# A nanobody against a Planctomycetota acylphosphatase

A tryptophan near the C-terminus of this acylphosphatase from Planctomycetota stood out in the binding site, with four side chains of the starting nanobody gathered around it.

Target: MSETHPQSECQRVVVFYAGTVQGVGFRATTKRIAKNHAVTGWVRNEDDGRVQLQTQGNTQAVDGFLGEIASTLAHRIETMTKQAAPVQQDESDFSIQRKLWMQKWSN

Starting nanobody: QVQLQESGGGLVQAGGSLRLSCAASGSISSFLSLGWYRQAPGKQRELVAVIFGGRPHYADSVKGRFTISRDNAKNTVYLQMDSLRPEDTAVYYCNAERRDEFGEAYWGQGTQVTVSS

All structures and outcomes here were computed by structure prediction, and none was measured. Numbering runs sequentially along each chain, without an antibody scheme.

That tryptophan, Trp105, shared a target helix with Trp101 and Met102, facing the binder's Leu47, Val50, Phe52 and His57. The binder's CDR3 lay along a glycine-rich target loop, Gln22 to Gly25, and the nearby Arg27.

## The loop and the helix

With Gly103Tyr and Glu104Asp, the variant was predicted to match the starting design. Tyr103 kept the backbone hydrogen bond to target Arg27 and added packing on target Ile96. The shorter Asp104 lost the glutamate's hydrogen bonds to the backbone of target Val24 and Gly25, so gain and loss may have cancelled.

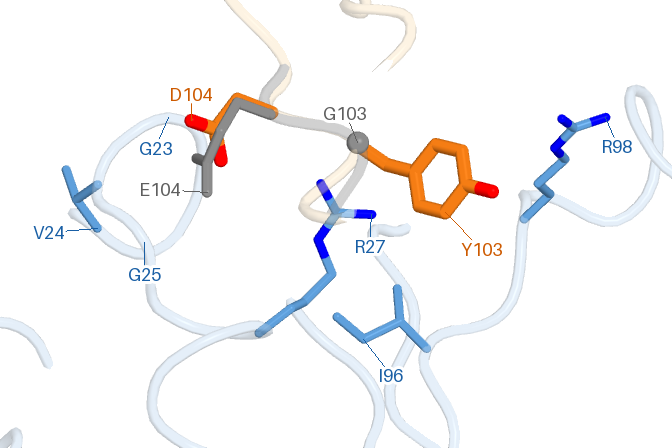
Gly103Tyr and Glu104Asp near target Gly23 to Gly25, Arg27 and Ile96, with old side chains gray, new ones orange and target residues blue. In every panel, a dashed line is a polar contact in that particular model; the discussion ignores those that don't recur across predictions.

Between the Phe52Thr variant and the starting design, the latter was by far the better predicted binder. Phe52 had spanned target Trp101, Met102, Trp105 and Ser106, and with threonine the complex could not be modelled reliably. A small, polar side chain probably could not cover that broad hydrophobic surface.

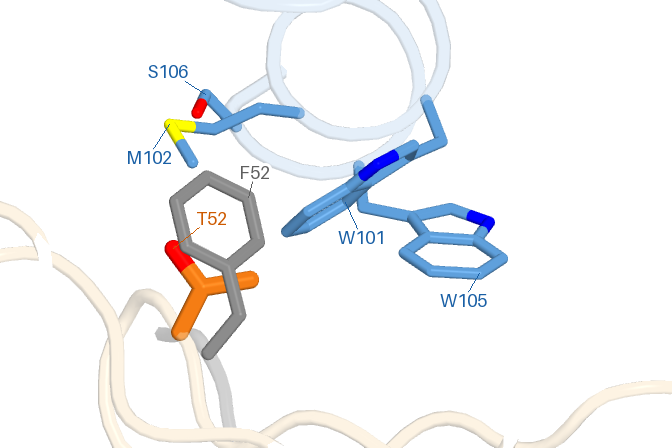
Phe52Thr with target Trp101, Met102, Trp105 and Ser106.

Bearing Arg99Glu, Glu101Trp and Glu104Leu, the nanobody bound with about the same predicted strength. Glu99 formed a salt bridge with target Arg98, while the binder's new Trp101 and Leu104 found no lasting contact. The bridge may have offset the lost hydrogen bonds to the target loop.

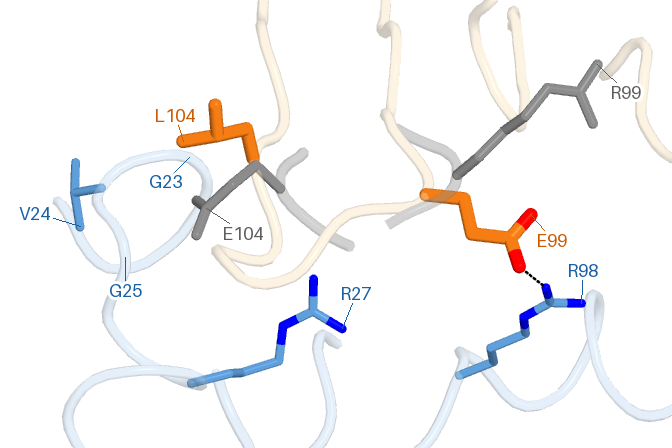
Glu104Leu and Arg99Glu with target Gly23 to Gly25, Arg27 and Arg98.

## CDR3 along the glycine-rich loop

For the variant with Arg98His, Glu104Asp and Ala105Asp, predicted affinity rose, making it the best design so far. Asp104 now hydrogen-bonded to target Asn45 and the backbone of Gly23, Val24 and Gly25. Asp105 kept alanine's backbone bond to target Gly23 and added a hydrogen bond to Asn45 and a salt bridge with Lys99. The binder's residue 98 made no steady contact before or after.

Such loops typically cradle phosphate with their backbone NH groups, so a carboxylate suits them. Yet Asp104 had not settled there in the first variant, suggesting that it depended on its neighbours.

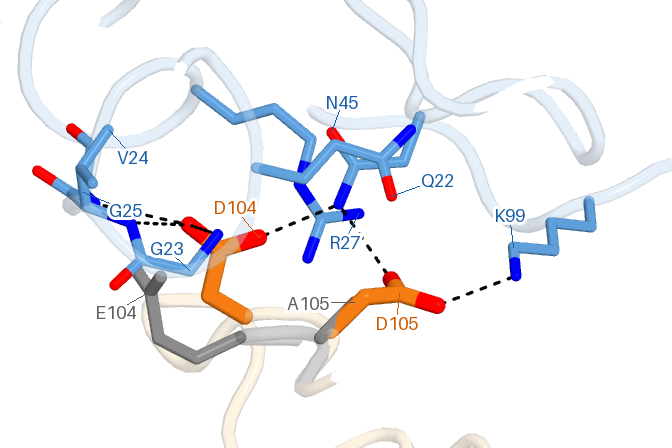
Glu104Asp and Ala105Asp with target Gln22 to Gly25, Arg27, Asn45 and Lys99.

Adding Phe102Asn and Asp105Ser was predicted to match the best design so far, and neither was kept. Asn102 only grazed target Ala28 and Ile96, where phenylalanine had packed. Ser105 gave up the salt bridge to target Lys99 but hydrogen-bonded to Gln22, perhaps an even exchange.

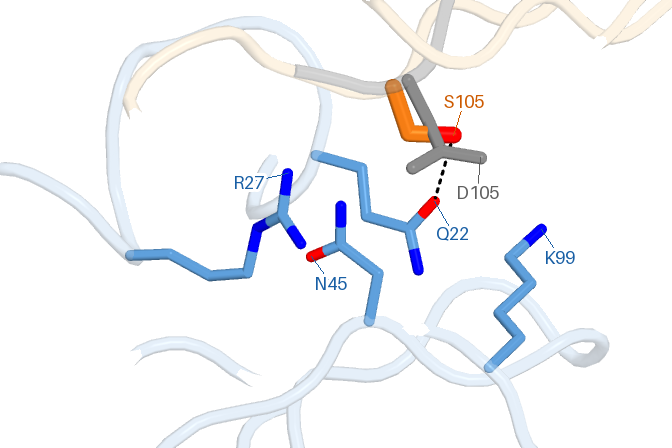
Asp105Ser with target Gln22, Arg27, Asn45 and Lys99.

Of the Gly103Tyr variant and the best design so far, the variant was the much better predicted binder and took its place. Its own contacts did not explain this: tyrosine only brushed target Arg27, where glycine had made a backbone hydrogen bond. Elsewhere, the binder's Glu97 gained a salt bridge with target Lys99, and other contacts came and went. Replacing glycine may have steadied CDR3, though the same mutation had brought no net gain in the first variant, which lacked His98 and Asp105.

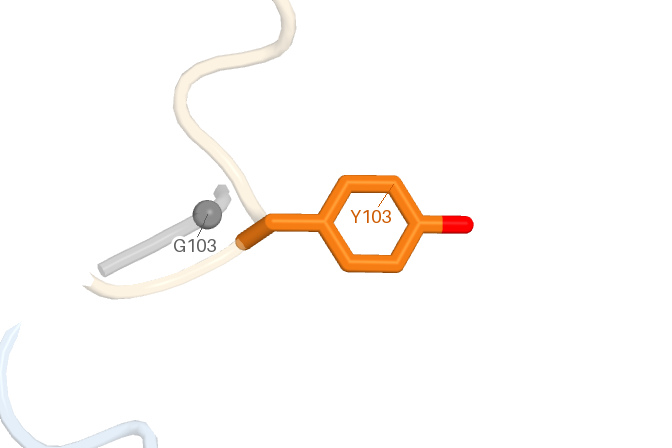
Gly103Tyr, with no target residue near enough to be drawn.

Carrying Ser33Asp, Phe102Val and Asp104Leu, the nanobody was predicted to bind less strongly. Positions 33 and 102 lost only marginal contacts. Asp104 had bonded to the target backbone from Gly23 to Phe26, to Asn45 and, by a salt bridge, to Arg27. Leucine could do none of this, the likeliest cause of the decline, although it was not tested alone.

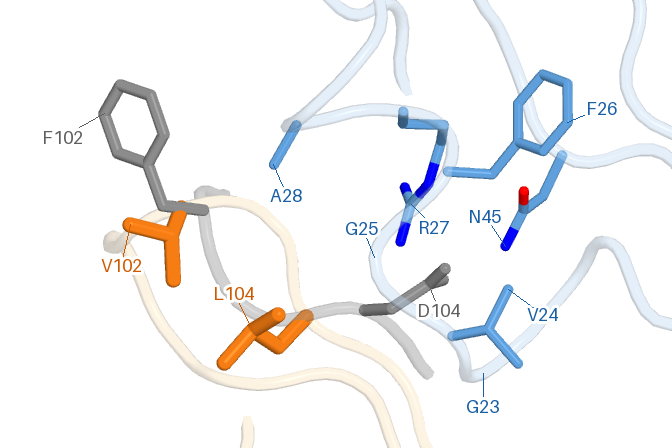
Asp104Leu and Phe102Val with target Gly23 to Ala28 and Asn45.

For the Glu97Tyr and Arg99Glu variant, predicted affinity fell sharply. Tyr97 hydrogen-bonded to target Arg27 and packed on Lys99 and Met102, but gave up the glutamate's salt bridges with Arg98 and Lys99. Glu99 bridged to target Arg98 instead. Since Arg99Glu had appeared earlier without a net loss, suspicion fell mainly on position 97.

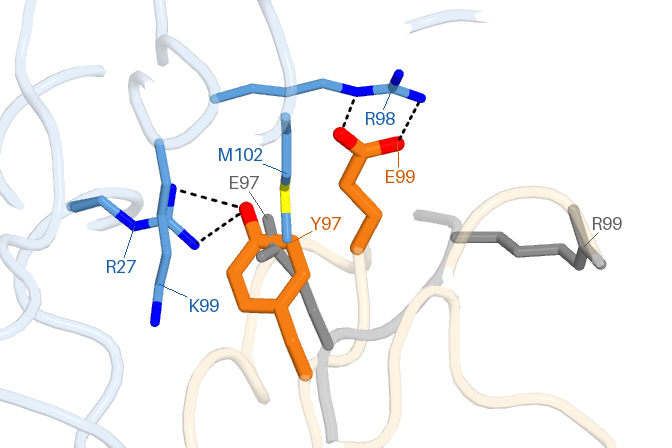
Glu97Tyr and Arg99Glu with target Arg27, Arg98, Lys99 and Met102.

## The tryptophan helix and its basic neighbours

His57Tyr left the best design so far as the better predicted binder. Both rings packed on target Trp105, so the contacts offered no clear reason for the loss.

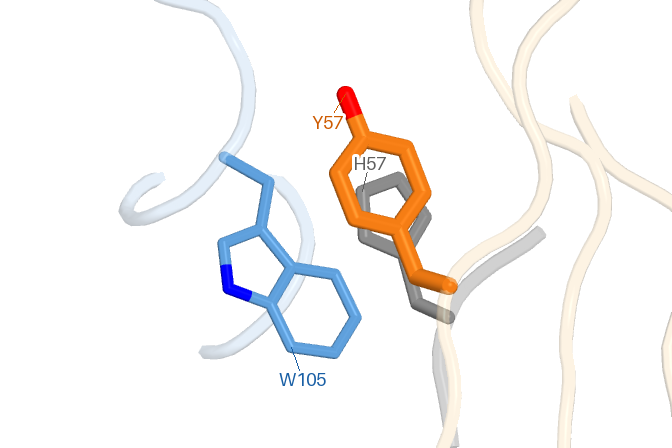
His57Tyr beside target Trp105.

Between the Val50Asp variant and the best design so far, the predictions strongly favored the latter. Val50 had packed on target Trp101 and Trp105, and aspartate yielded no dependable model of the complex. Burying a charge against two indole rings was probably too costly.

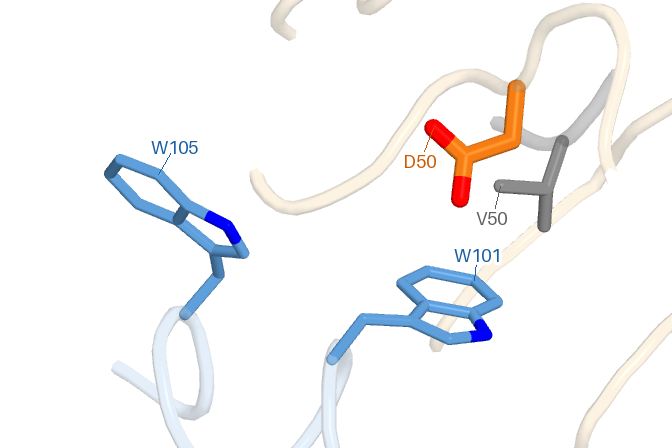
Val50Asp with target Trp101 and Trp105.

With Glu97Leu, Tyr103Ala and Asp105Gly, the nanobody was expected to bind far less strongly, and its placement on the target became uncertain. The two acids had formed salt bridges with target Arg27, Arg98 and Lys99. Losing both along with the tyrosine left no way to single out a cause.

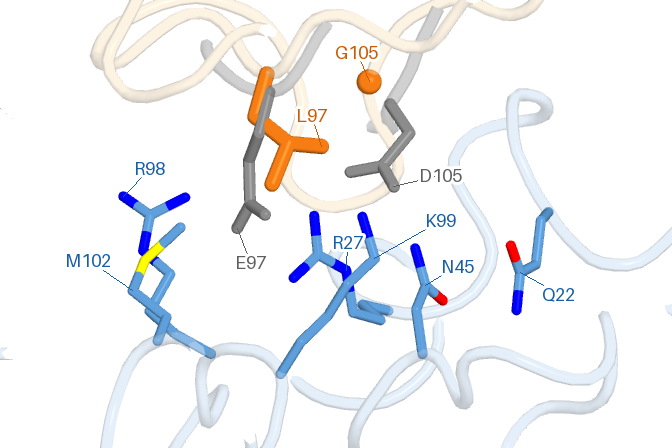
Glu97Leu and Asp105Gly laid onto the earlier design's pose, with target Gln22, Arg27, Asn45, Arg98, Lys99 and Met102.

## CDR3 and the edge of the site

For the Leu34Met and Phe102Leu variant, predicted affinity rose, and it became the best design so far. Position 34 had no steady target contact either way, and Leu102 grazed target Ala28 and Ile96, where phenylalanine had grazed only Ala28. These small differences did not account for the gain or show which mutation supplied it.

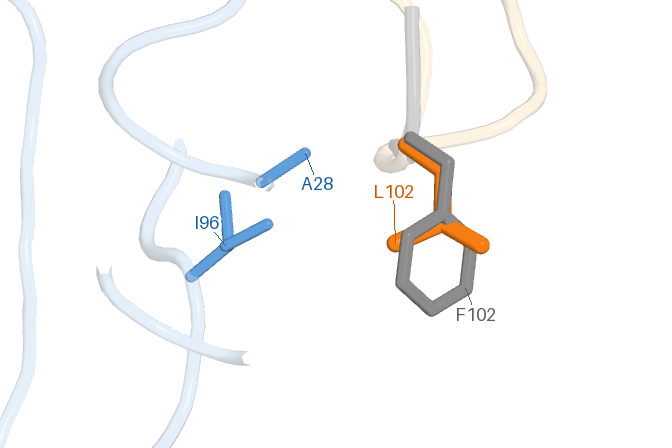
Phe102Leu near target Ala28 and Ile96.

Arg99Phe gave a variant predicted to match the best design so far, and it was not carried forward. Both residues hydrogen-bonded to target Arg98 through their backbone, which probably made the side chain unimportant here.

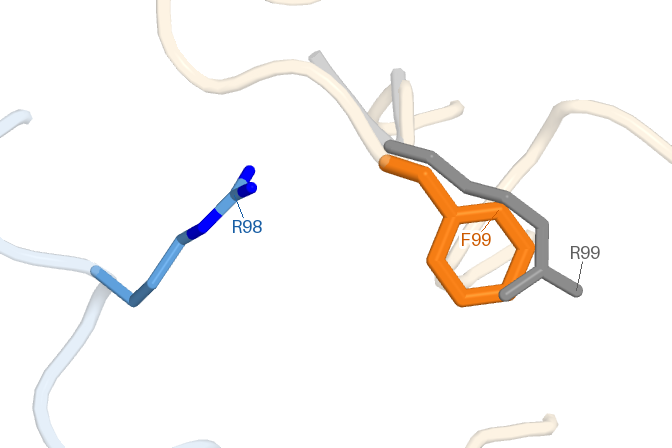
Arg99Phe beside target Arg98.

Of the variant with His57Tyr and His98Ser and the best design so far, the variant was the weaker predicted binder. Ser98 kept the backbone bond to target Arg98. Tyr57 still packed on target Trp105, but the binder's Val50 lost that contact. His57Tyr had been unfavorable alone and could explain the result.

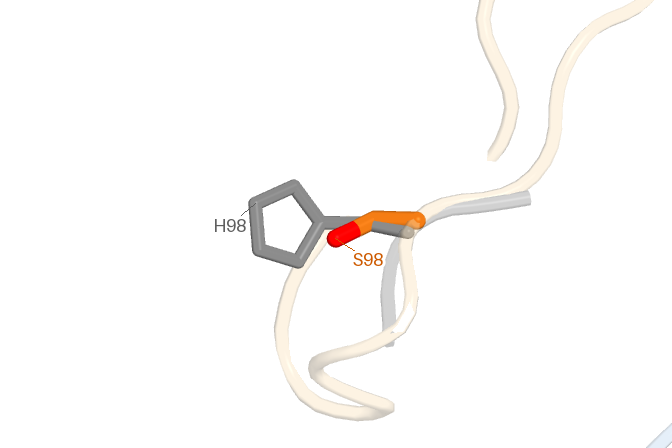
His98Ser, with no target residue within drawing range.

Bearing Asp100Leu and Asp104Ser, the nanobody bound far less strongly in the prediction. Position 100 hardly met target Arg98 in either form. Ser104 kept hydrogen bonds to the target backbone from Gly23 to Gly25 but lost Phe26, Asn45 and the Arg27 salt bridge. A neutral hydroxyl seemed a poor substitute for the carboxylate, although removing a second negative charge may also have mattered.

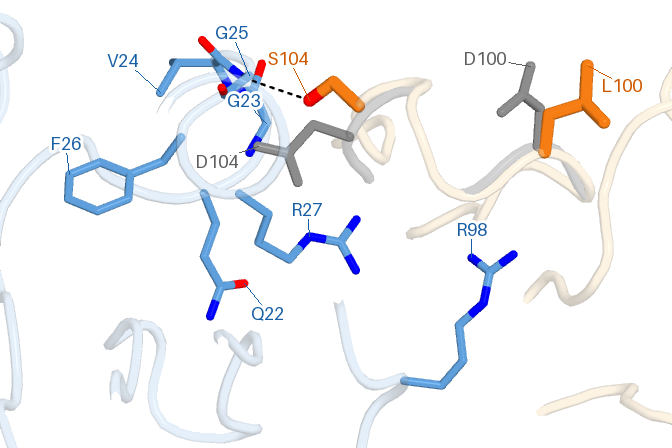
Asp104Ser and Asp100Leu with target Gln22 to Arg27 and Arg98.

## CDR2 against the tryptophans

For the variant with Val50Ile, Phe52Gln and His57Val, predicted affinity dropped steeply. Ile50 kept target Trp101 but lost Trp105, while Gln52 lost Trp101 and Met102. Val57 still met target Trp105. Thinner coverage of the helix was the probable cause, consistent with Phe52Thr.

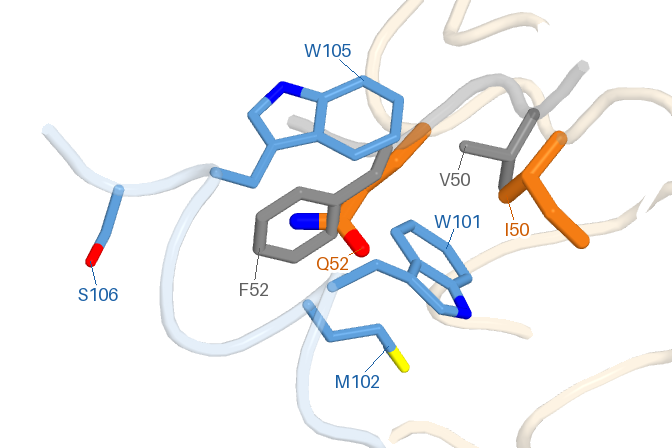
Phe52Gln and Val50Ile with target Trp101, Met102, Trp105 and Ser106.

With Phe52Met and His57Asp, the variant was outperformed in the prediction by the best design so far. Both new residues packed on target Trp105, but methionine did not reach Trp101 or Met102, and the binder's Leu47 lost Trp105. A flexible hydrophobic chain apparently could not replace the ring, though Asp57 may have shared the blame.

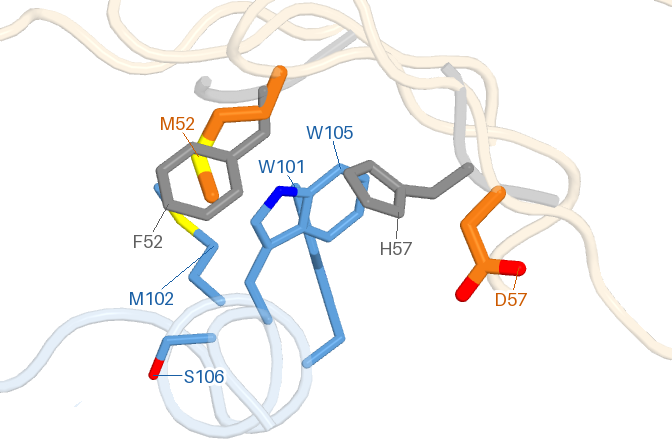
Phe52Met and His57Asp with target Trp101, Met102, Trp105 and Ser106.

## What the target wants

The best design overall carried Leu34Met, Arg98His, Phe102Leu, Gly103Tyr, Glu104Asp and Ala105Asp. It had a confidently modelled interface and was predicted to bind far better than the start.

Final nanobody: QVQLQESGGGLVQAGGSLRLSCAASGSISSFLSMGWYRQAPGKQRELVAVIFGGRPHYADSVKGRFTISRDNAKNTVYLQMDSLRPEDTAVYYCNAEHRDELYDDYWGQGTQVTVSS

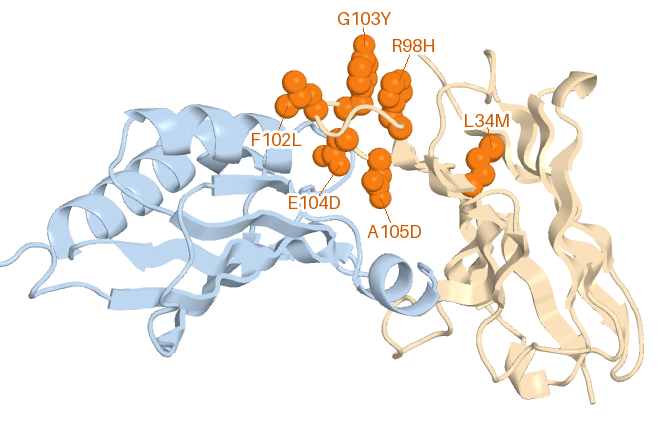
The final complex, with the target pale blue, the binder pale orange and side chains that differ from the start as orange spheres.

The predictions favored hydrophobic cover for target Trp101, Met102 and Trp105, supplied by the binder's Val50 and Phe52 with Leu47 and His57 alongside. At the glycine-rich loop they favored Asp104, whose carboxylate met the target backbone, Arg27 and Asn45. Asp105 complemented target Arg27 and Lys99, although serine was tolerated in an earlier design. Tyr103 helped once His98 and both aspartates were present, perhaps by shaping CDR3.

Glu97 also looked worth keeping, though it made no steady target contact in the final model. Positions 99 and 102 appeared more permissive. The predictions argued against a charge at 50, non-aromatic residues at 52, tyrosine at 57, and a neutral side chain at 104 once aspartate had settled into the target loop.